How does a small protein grip a surface that mixes greasy side chains with charges and exposed backbone? It has to cover the nonpolar parts while replacing the water it strips from the polar ones. That is the problem posed by our target, a Knr4/Smi1-like domain-containing protein from Eubacteriales.

The target sequence: MEDVNAIHRIFKNLKYEMDNNGWVYQWHLGDEPIKVTHKFYPPVSSEEFQLFEKYFPNMKLPASYKAFLSCSNGMELFCGEEGSSLVSCTIYSLKEALNQKEVWNNTPILSDPEFTYHLPVLFLQDIGDITMDLQAVLEGREDYLCYPAPDTDRFNLPFNEWLERYIVCQGHEFWFFLNP

Our starting minibinder, 93 residues long: MEEEFYKKAKERVKEKVEEKGIKNPEKFLIAVGMLLNLSYPYKEILDFLFAFGFTEEEVEELFEILEEIGLDKFFESENGEIYVKKKDKLYLD

A model of the two together, with the target as the first chain:
């Protein structure tokens, strides 16, 4: 399946989920459904891609991530009602991702040489940044998405598949269903 | 309107899951929520359920629950594929 088609299906499903007022009713054990929504942004500019190329010369972004940014430069997924601090997932704009990389570079634990070519691309509330290992991307590997764990955990899913599963699972940590 | 439907549906699913003594009730609750919100072909819905750790027996039990509480009537078939559509006609007695 083409990366553009996969991204278009993700956006179609997000729209299908939302009611006429933009709400989604997220289920979980023991509580009433939580009323949440999603926030979208304009497409990425060429200027932001140029910032990426300057910051990471000779690296490239996965096609599905570029396709996503071309539809929405960042996103907030499963956000609570007005006044709530709930934002289950923030997908950074490309510029925000590069700014977050600077935070990593200035944080002793996150500036280890192992992370030199890791780009933080999204933030999961109460979990942390998910990064792309750009060296793995350059090598044509599909296991470039990294969980911020004490050790070398990887999702073994490309960006479009990870995102689709996350959305289909309504912002639940789908990887824990398989590994109780 | 849709908010009330989802509240009633979740309540019925939770009651049925408890009645049947299902060992992982949260997994089943989340799965029904997925099914009610997806616009995917039935085969791909099955692939997602298996990818999320459902067994064939658990999938059968999930669809039995949907039938028993009356949610199965919201599934539609189009071009040989089955999926759930959100319409202004979502309601439970």
């Amino acid at each position: 399946m083409e990366d553009v088609n996969a991204i278009h299906r993700i956006f179609k499903n997000l729209k299908y989920e939302m009611d006429n007022n933009g709400w989604v009713y997220q289920w979980h054990l023991g509580d009433e459904p939580i009323k949440v929504t999603h926030k979208f942004y304009p497409p990425v500019s060429s200027e932001e891609f140029q910032l990426f190329e300057k910051y990471f010369p000779n690296m490239k972004l996965p096609a599905s991530y570029k396709a996503f940014l071309s539809c929405s430069n960042g996103m907030e997924l499963f956000c609570g009602e007005e006044g709530s601090s709930l934002v289950s997932c923030t997908i950074y704009s490309l510029k925000e991702a590069l700014n977050q990389k600077e935070v990593w570079n200035n944080t002793p634990i996150l500036s280890d040489p192992e992370f030199t070519y890791h780009l933080p691309v999204l933030f999961l509330q109460d979990i942390g940044d998910i990064t792309m290992d750009l060296q793995a991307v350059l090598e044509g590997r599909e296991d470039y998405l990294c969980y911020p764990a004490p050790d070398t955990d990887r999702f073994n899913l490309p960006f479009n598949e990870w995102l689709e599963r996350y959305i289909v699972c309504q912002g639940h940590e789908f990887w824990f269903f398989l590994n109780p | 309107m849709e908010e009330e439907f989802y509240k009633k549906a979740k309540e019925r699913v939770k009651e049925k899951v408890e009645e049947k003594g299902i060992k992982n009730p949260e997994k089943f609750l989340i799965a029904v929520g997925m099914l009610l919100n997806l616009s995917y072909p039935y085969k791909e819905i099955l692939d997602f359920l298996f990818a999320f750790g459902f067994t064939e027996e658990e999938v059968e039990e999930l669809f039995e629950i949907l039938e028993e509480i009356g949610l199965d009537k919201f599934f539609e078939s189009e071009n040989g594929e089955i999926y759930v559509k959100k319409k202004d006609k979502l309601y439970l007695d």

The binder's first two helices lie against the target's Tyr25 and Trp27, the loop that follows reaches the target's Asn13 and Tyr16, and the third helix covers the target's Val168. Nobody has measured binding here: every structure and outcome comes from computational prediction.

## Step 1: positions 33 and 38

We begin with G33S/L38Q, and predicted affinity is higher. Binder Ser33 rests against target Trp27, which glycine only grazed. Gln38 keeps leucine's contact with target Val168 and adds a hydrogen bond to target Asn13, so an amide plausibly suits this half-polar spot. Either substitution could be responsible, and both enter the current lead.

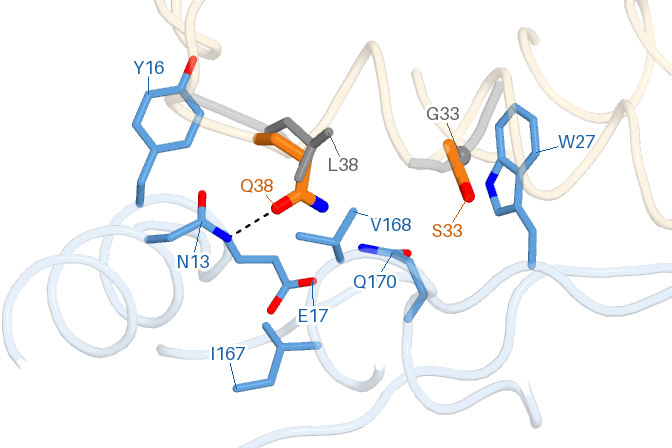
L38Q and G33S near target Asn13, Trp27 and Val168, with old side chains gray, new ones orange and target residues blue. Throughout, dashed lines are the polar contacts of just the one model drawn; the text goes by what most predictions agree on, which may be fewer bonds.

## Step 2: positions 6, 38 and 88

Y6F/Q38N/D88E outperforms the current lead in silico. The shorter Asn38 keeps glutamine's contacts and also hydrogen-bonds to the backbone of target Val168, a possible source of the gain. Phe6 lies on target Tyr25 and Trp27 just as tyrosine did, and position 88 stays clear of the interface. We keep all three.

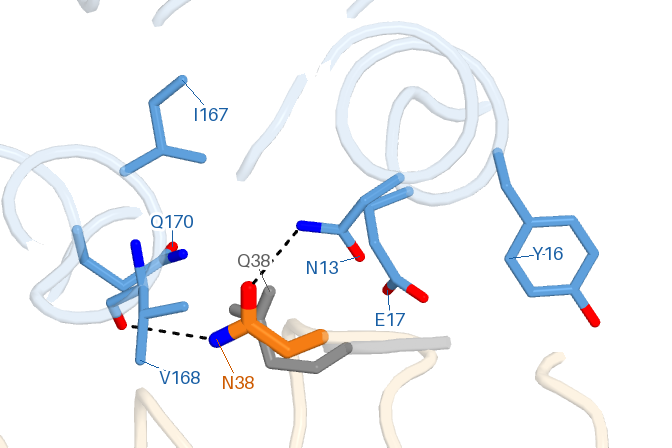
Q38N among target Asn13, Ile167 and Val168.

## Step 3: positions 27, 36 and 38

With K27M/L36F/N38A, predicted binding is much weaker. Alanine cannot make the side-chain hydrogen bonds of binder Asn38, and Phe36 loses leucine's hold on target Trp27. Met27 finds a new contact with target Phe177, but apparently that is too little compensation.

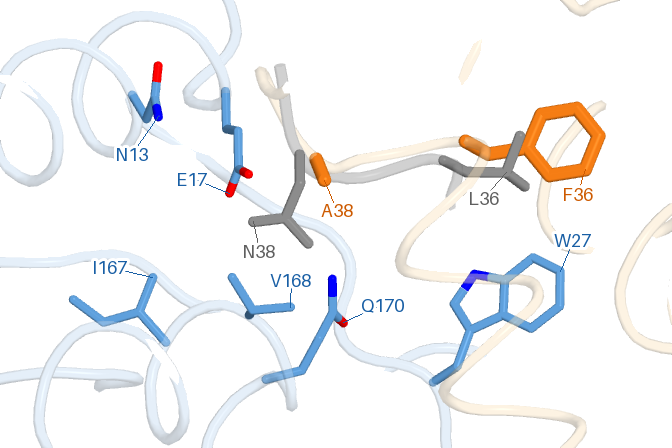
N38A and L36F with target Asn13, Trp27 and Val168.

## Step 4: positions 7 and 87

K7Y/K87N leaves predicted affinity about the same. Tyr7 trades a salt bridge to target Glu32 for wider packing across target Tyr25 and Pro33. Asn87 gives up the bridge to target Glu17, which binder Lys86 picks up. These exchanges may cancel, and we adopt neither substitution.

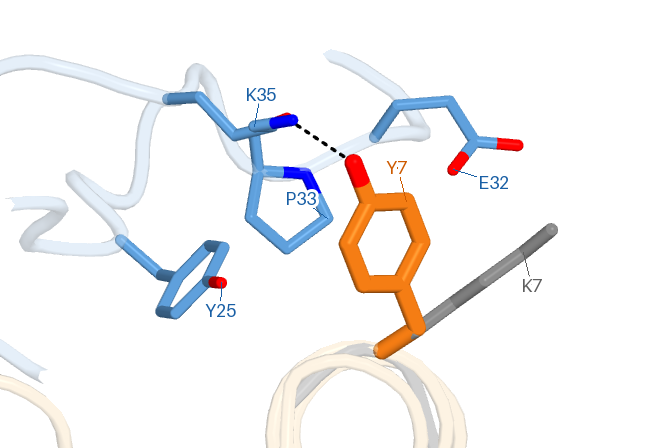
K7Y beside target Tyr25, Glu32 and Pro33.

## Step 5: positions 37 and 39

N37K/S39V is expected to hurt badly, and the binder can no longer be placed reliably. In the current lead, Asn37 touches target Gln170, while Ser39 hydrogen-bonds to target Asn13 and Glu17. A branched valine might crowd this loop, but without a trustworthy structure that is conjecture.

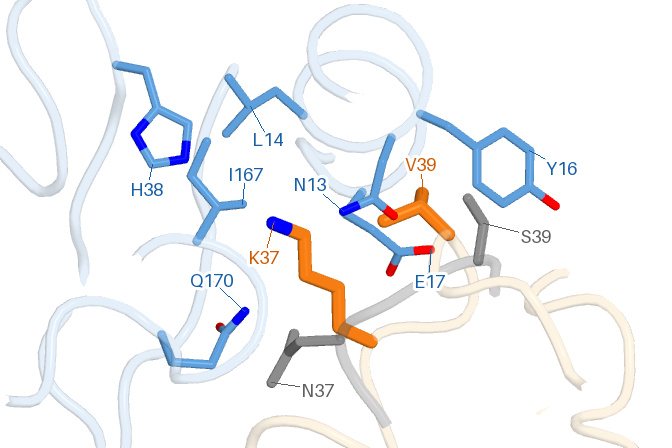
N37K and S39V laid onto the earlier design's pose, near target Asn13, Glu17 and Gln170.

## Step 6: positions 10 and 38

K10H/N38R is superior by the score. His10, in the first helix, packs against target Trp27, Glu32 and Pro33, keeping lysine's hydrogen bond to the backbone of target His28 while dropping its others. Arg38 leaves target Asn13 and Val168 for target Glu17, forming a salt bridge and hydrogen bonds. This pair joins the current lead.

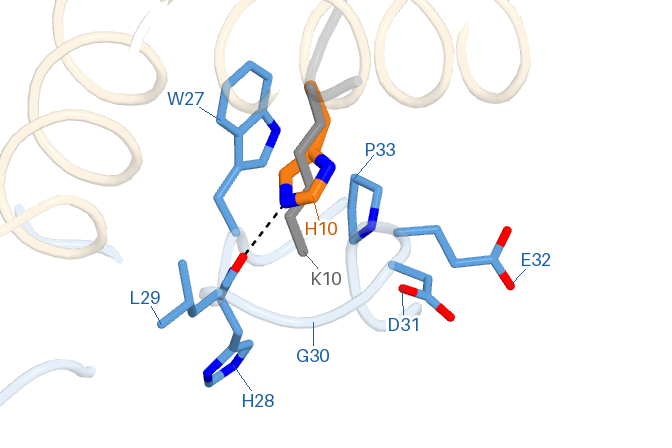
K10H against target Trp27, His28, Glu32 and Pro33.

## Step 7: positions 29 and 38

Predicted affinity is far lower for L29R/R38H. Binder Leu29, in the second helix, sat on target Trp27 and the target's own Leu29; arginine hardly reaches that patch. His38 exchanges the salt bridge for packing and a hydrogen bond to target Asn13. The lost nonpolar contact is a reasonable suspect, though both sites change.

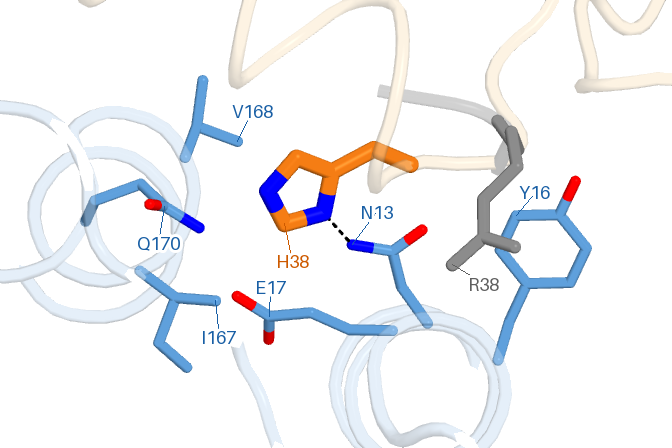
R38H among target Asn13, Glu17 and Val168.

## Step 8: positions 2 and 38

E2Q/R38N performs on a par with the current lead in silico. Gln2 removes a negative charge from beside target Asp19, along with most of the contact. Asn38 swaps the bridge to target Glu17 for its earlier hydrogen bonds. Position 38 seems to have alternative polar solutions, and we stay with Glu2 and Arg38.

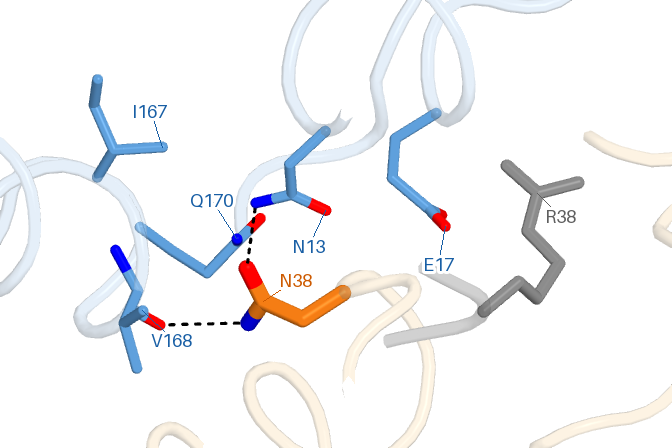
R38N near target Asn13, Glu17 and Val168, with the old binder laid onto the new pose.

## Step 9: positions 10 and 32

H10K/V32T underperforms by a wide margin in silico. Lys10 retains most of histidine's contacts but misses target Glu32. Thr32 still touches target Trp27, although it brings a hydroxyl where valine offered a methyl, which may be costly to bury. Such modest contact changes do not fully explain the drop.

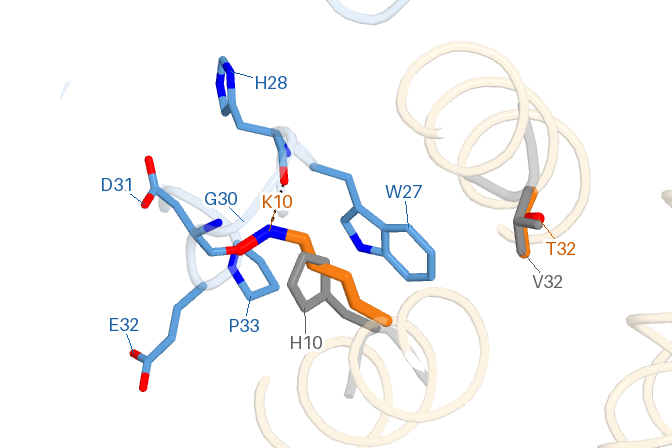
H10K and V32T around target Trp27, Glu32 and Pro33.

## Step 10: positions 10, 38 and 54

For H10K/R38N/F54M, predicted binding is weaker. Lys10 again lacks the packing on target Glu32, Asn38 returns to target Asn13 and Val168, and position 54 has no lasting contact before or after. Since R38N was tolerated in step 8, suspicion falls on losing His10, though Met54 could affect the binder's own fold.

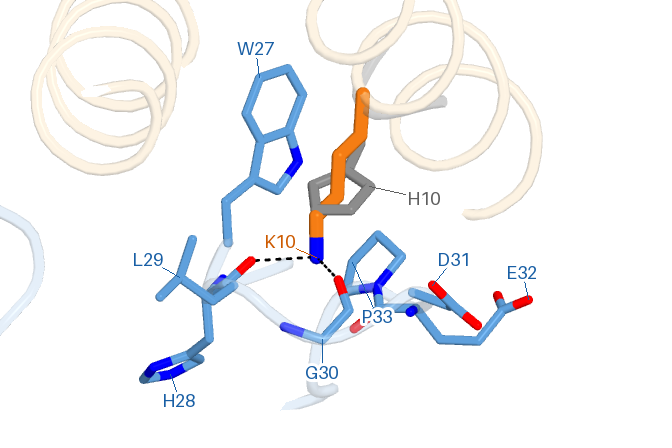
H10K beside target Trp27, His28, Gly30 and Pro33.

## Step 11: positions 2, 6 and 29

E2A/F6Y/L29N is markedly inferior by the score. Ala2 leaves target Asp19, and Tyr6 keeps the contact with target Tyr25. Asn29 actually adds hydrogen bonds, to target Trp27 and the backbone of target Leu29. They may fail to repay the cost of stripping water from an amide where leucine used to sit.

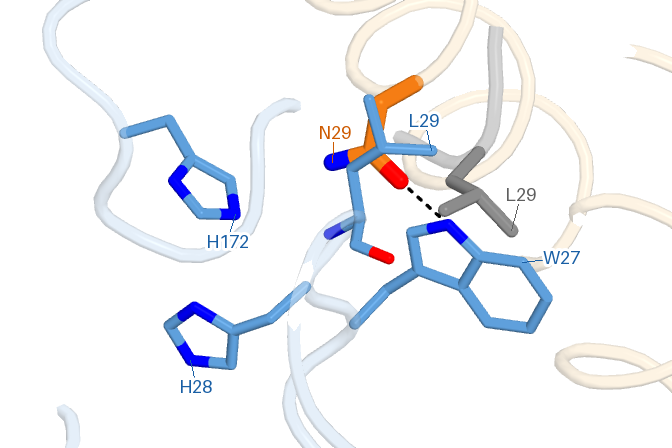
L29N against target Trp27, His28 and Leu29.

## Step 12: positions 2, 29 and 48

E2K/L29R/F48L makes predicted binding far weaker, with no dependable model of the complex. Lysine should, in principle, suit target Asp19 better than glutamate. But we also lose binder Leu29 and the ring of binder Phe48, which covered target Glu164, Arg165 and Val168. Disturbing both packing sites may be too much.

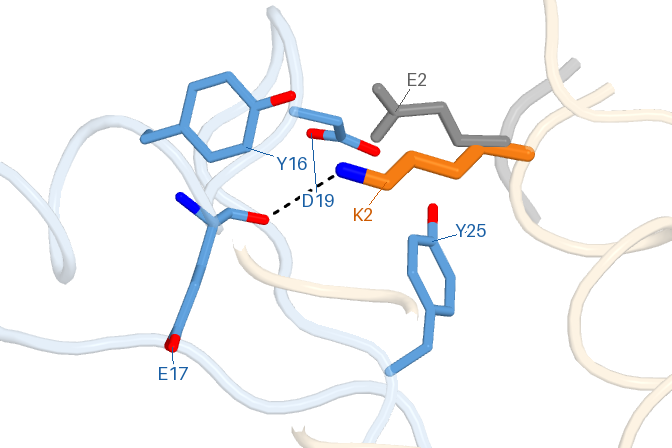
E2K near target Asp19 and Tyr25.

## Step 13: positions 6, 33 and 45

F6L/S33Y/I45L is expected to hurt considerably. Leu6 still meets target Tyr25, and position 45 loses only a glancing contact. Tyr33 replaces serine's hydrogen bond to target Gln170 with one to the backbone of target Tyr25, and packs more widely. Its bulk may shift the binder, since Met34 and Arg38 on the binder both lose contacts.

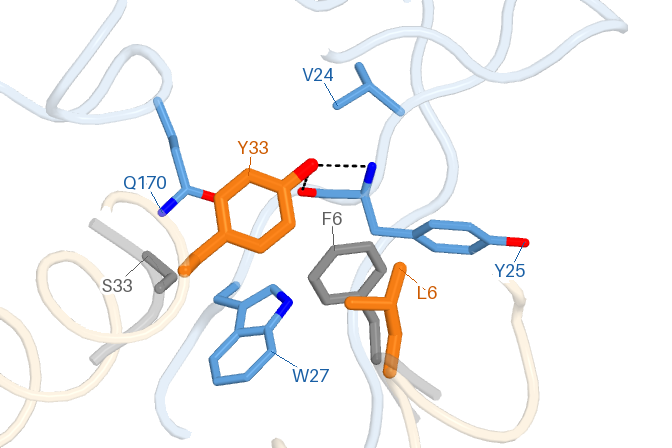
S33Y and F6L with target Tyr25, Trp27 and Gln170.

## Step 14: positions 29 and 39

Predicted affinity is essentially unchanged by L29V/S39G. Val29 keeps a nonpolar group on target Trp27. Gly39 has no hydroxyl, yet its backbone hydrogen-bonds to target Asn13 and Glu17, suggesting that small size matters more here than serine's side chain. The current lead stands.

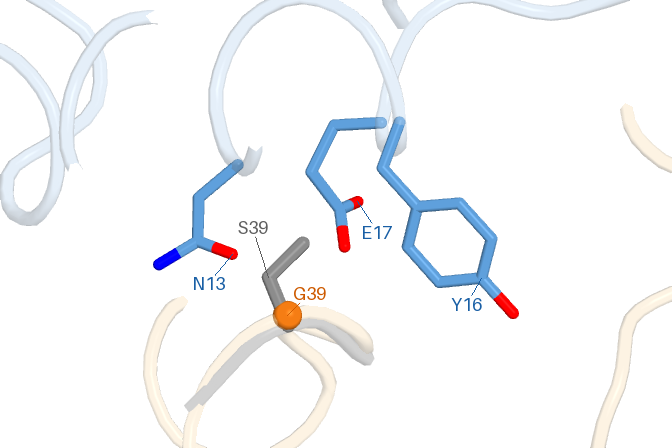
S39G beside target Asn13, Tyr16 and Glu17.

## Step 15: positions 39 and 48

S39N/F48N strongly underperforms in silico. Asn39 touches target Tyr16 but loses serine's hydrogen bonds, consistent with a cramped position. Asn48 only brushes target Val168, where phenylalanine gave broad cover. Either loss could account for the result.

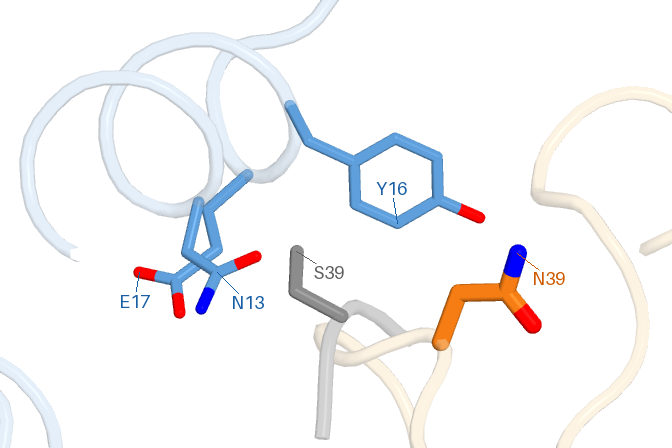
S39N near target Asn13, Tyr16 and Glu17.

## Step 16: positions 32 and 87

V32I/K87Y is level with the current lead by the score. Ile32 sits on target Trp27 as valine did. Tyr87 abandons lysine's hydrogen bonds to the backbone of target Tyr16 and Met18, which therefore look dispensable. Neither substitution is kept.

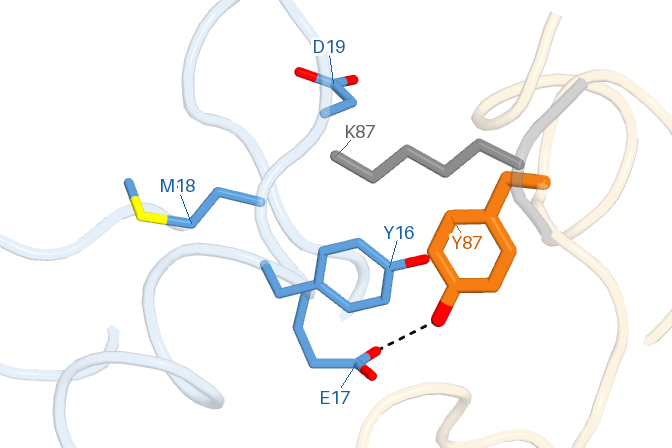
K87Y near target Tyr16, Glu17 and Met18.

## What this target wants

The best design overall comes from step 6 and carries Y6F/K10H/G33S/L38R/D88E relative to the start. Its predicted binding is much stronger, and its interface is modelled with confidence.

Its sequence: MEEEFFKKAHERVKEKVEEKGIKNPEKFLIAVSMLLNRSYPYKEILDFLFAFGFTEEEVEELFEILEEIGLDKFFESENGEIYVKKKEKLYLD

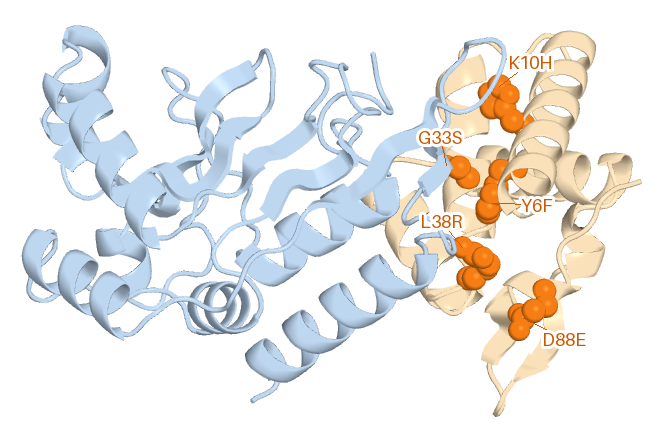
The whole final complex, with the target pale blue, the binder pale orange and side chains that differ from the start as orange spheres.

Because substitutions always came in groups, the lessons are inferences. Around target Trp27, the predictions favor aliphatic side chains at binder positions 29, 32 and 36, histidine at 10 and a small serine at 33. Near target Asn13 and Glu17, they favor a hydrogen-bonding arginine or asparagine at binder position 38, followed by serine or glycine at 39. Over target Val168, they favor keeping binder Phe48. Its aromatic neighbors on that face, binder Tyr40 and Phe52, also contact the target but were never varied.

The predictions argue against polar or charged groups at binder positions 29 and 32, added bulk at 33, 36 or 39, and a smaller side chain at 48. They favor covering the target's nonpolar patches with nonpolar side chains, and placing hydrogen-bonding groups where its polar side chains and backbone can answer them.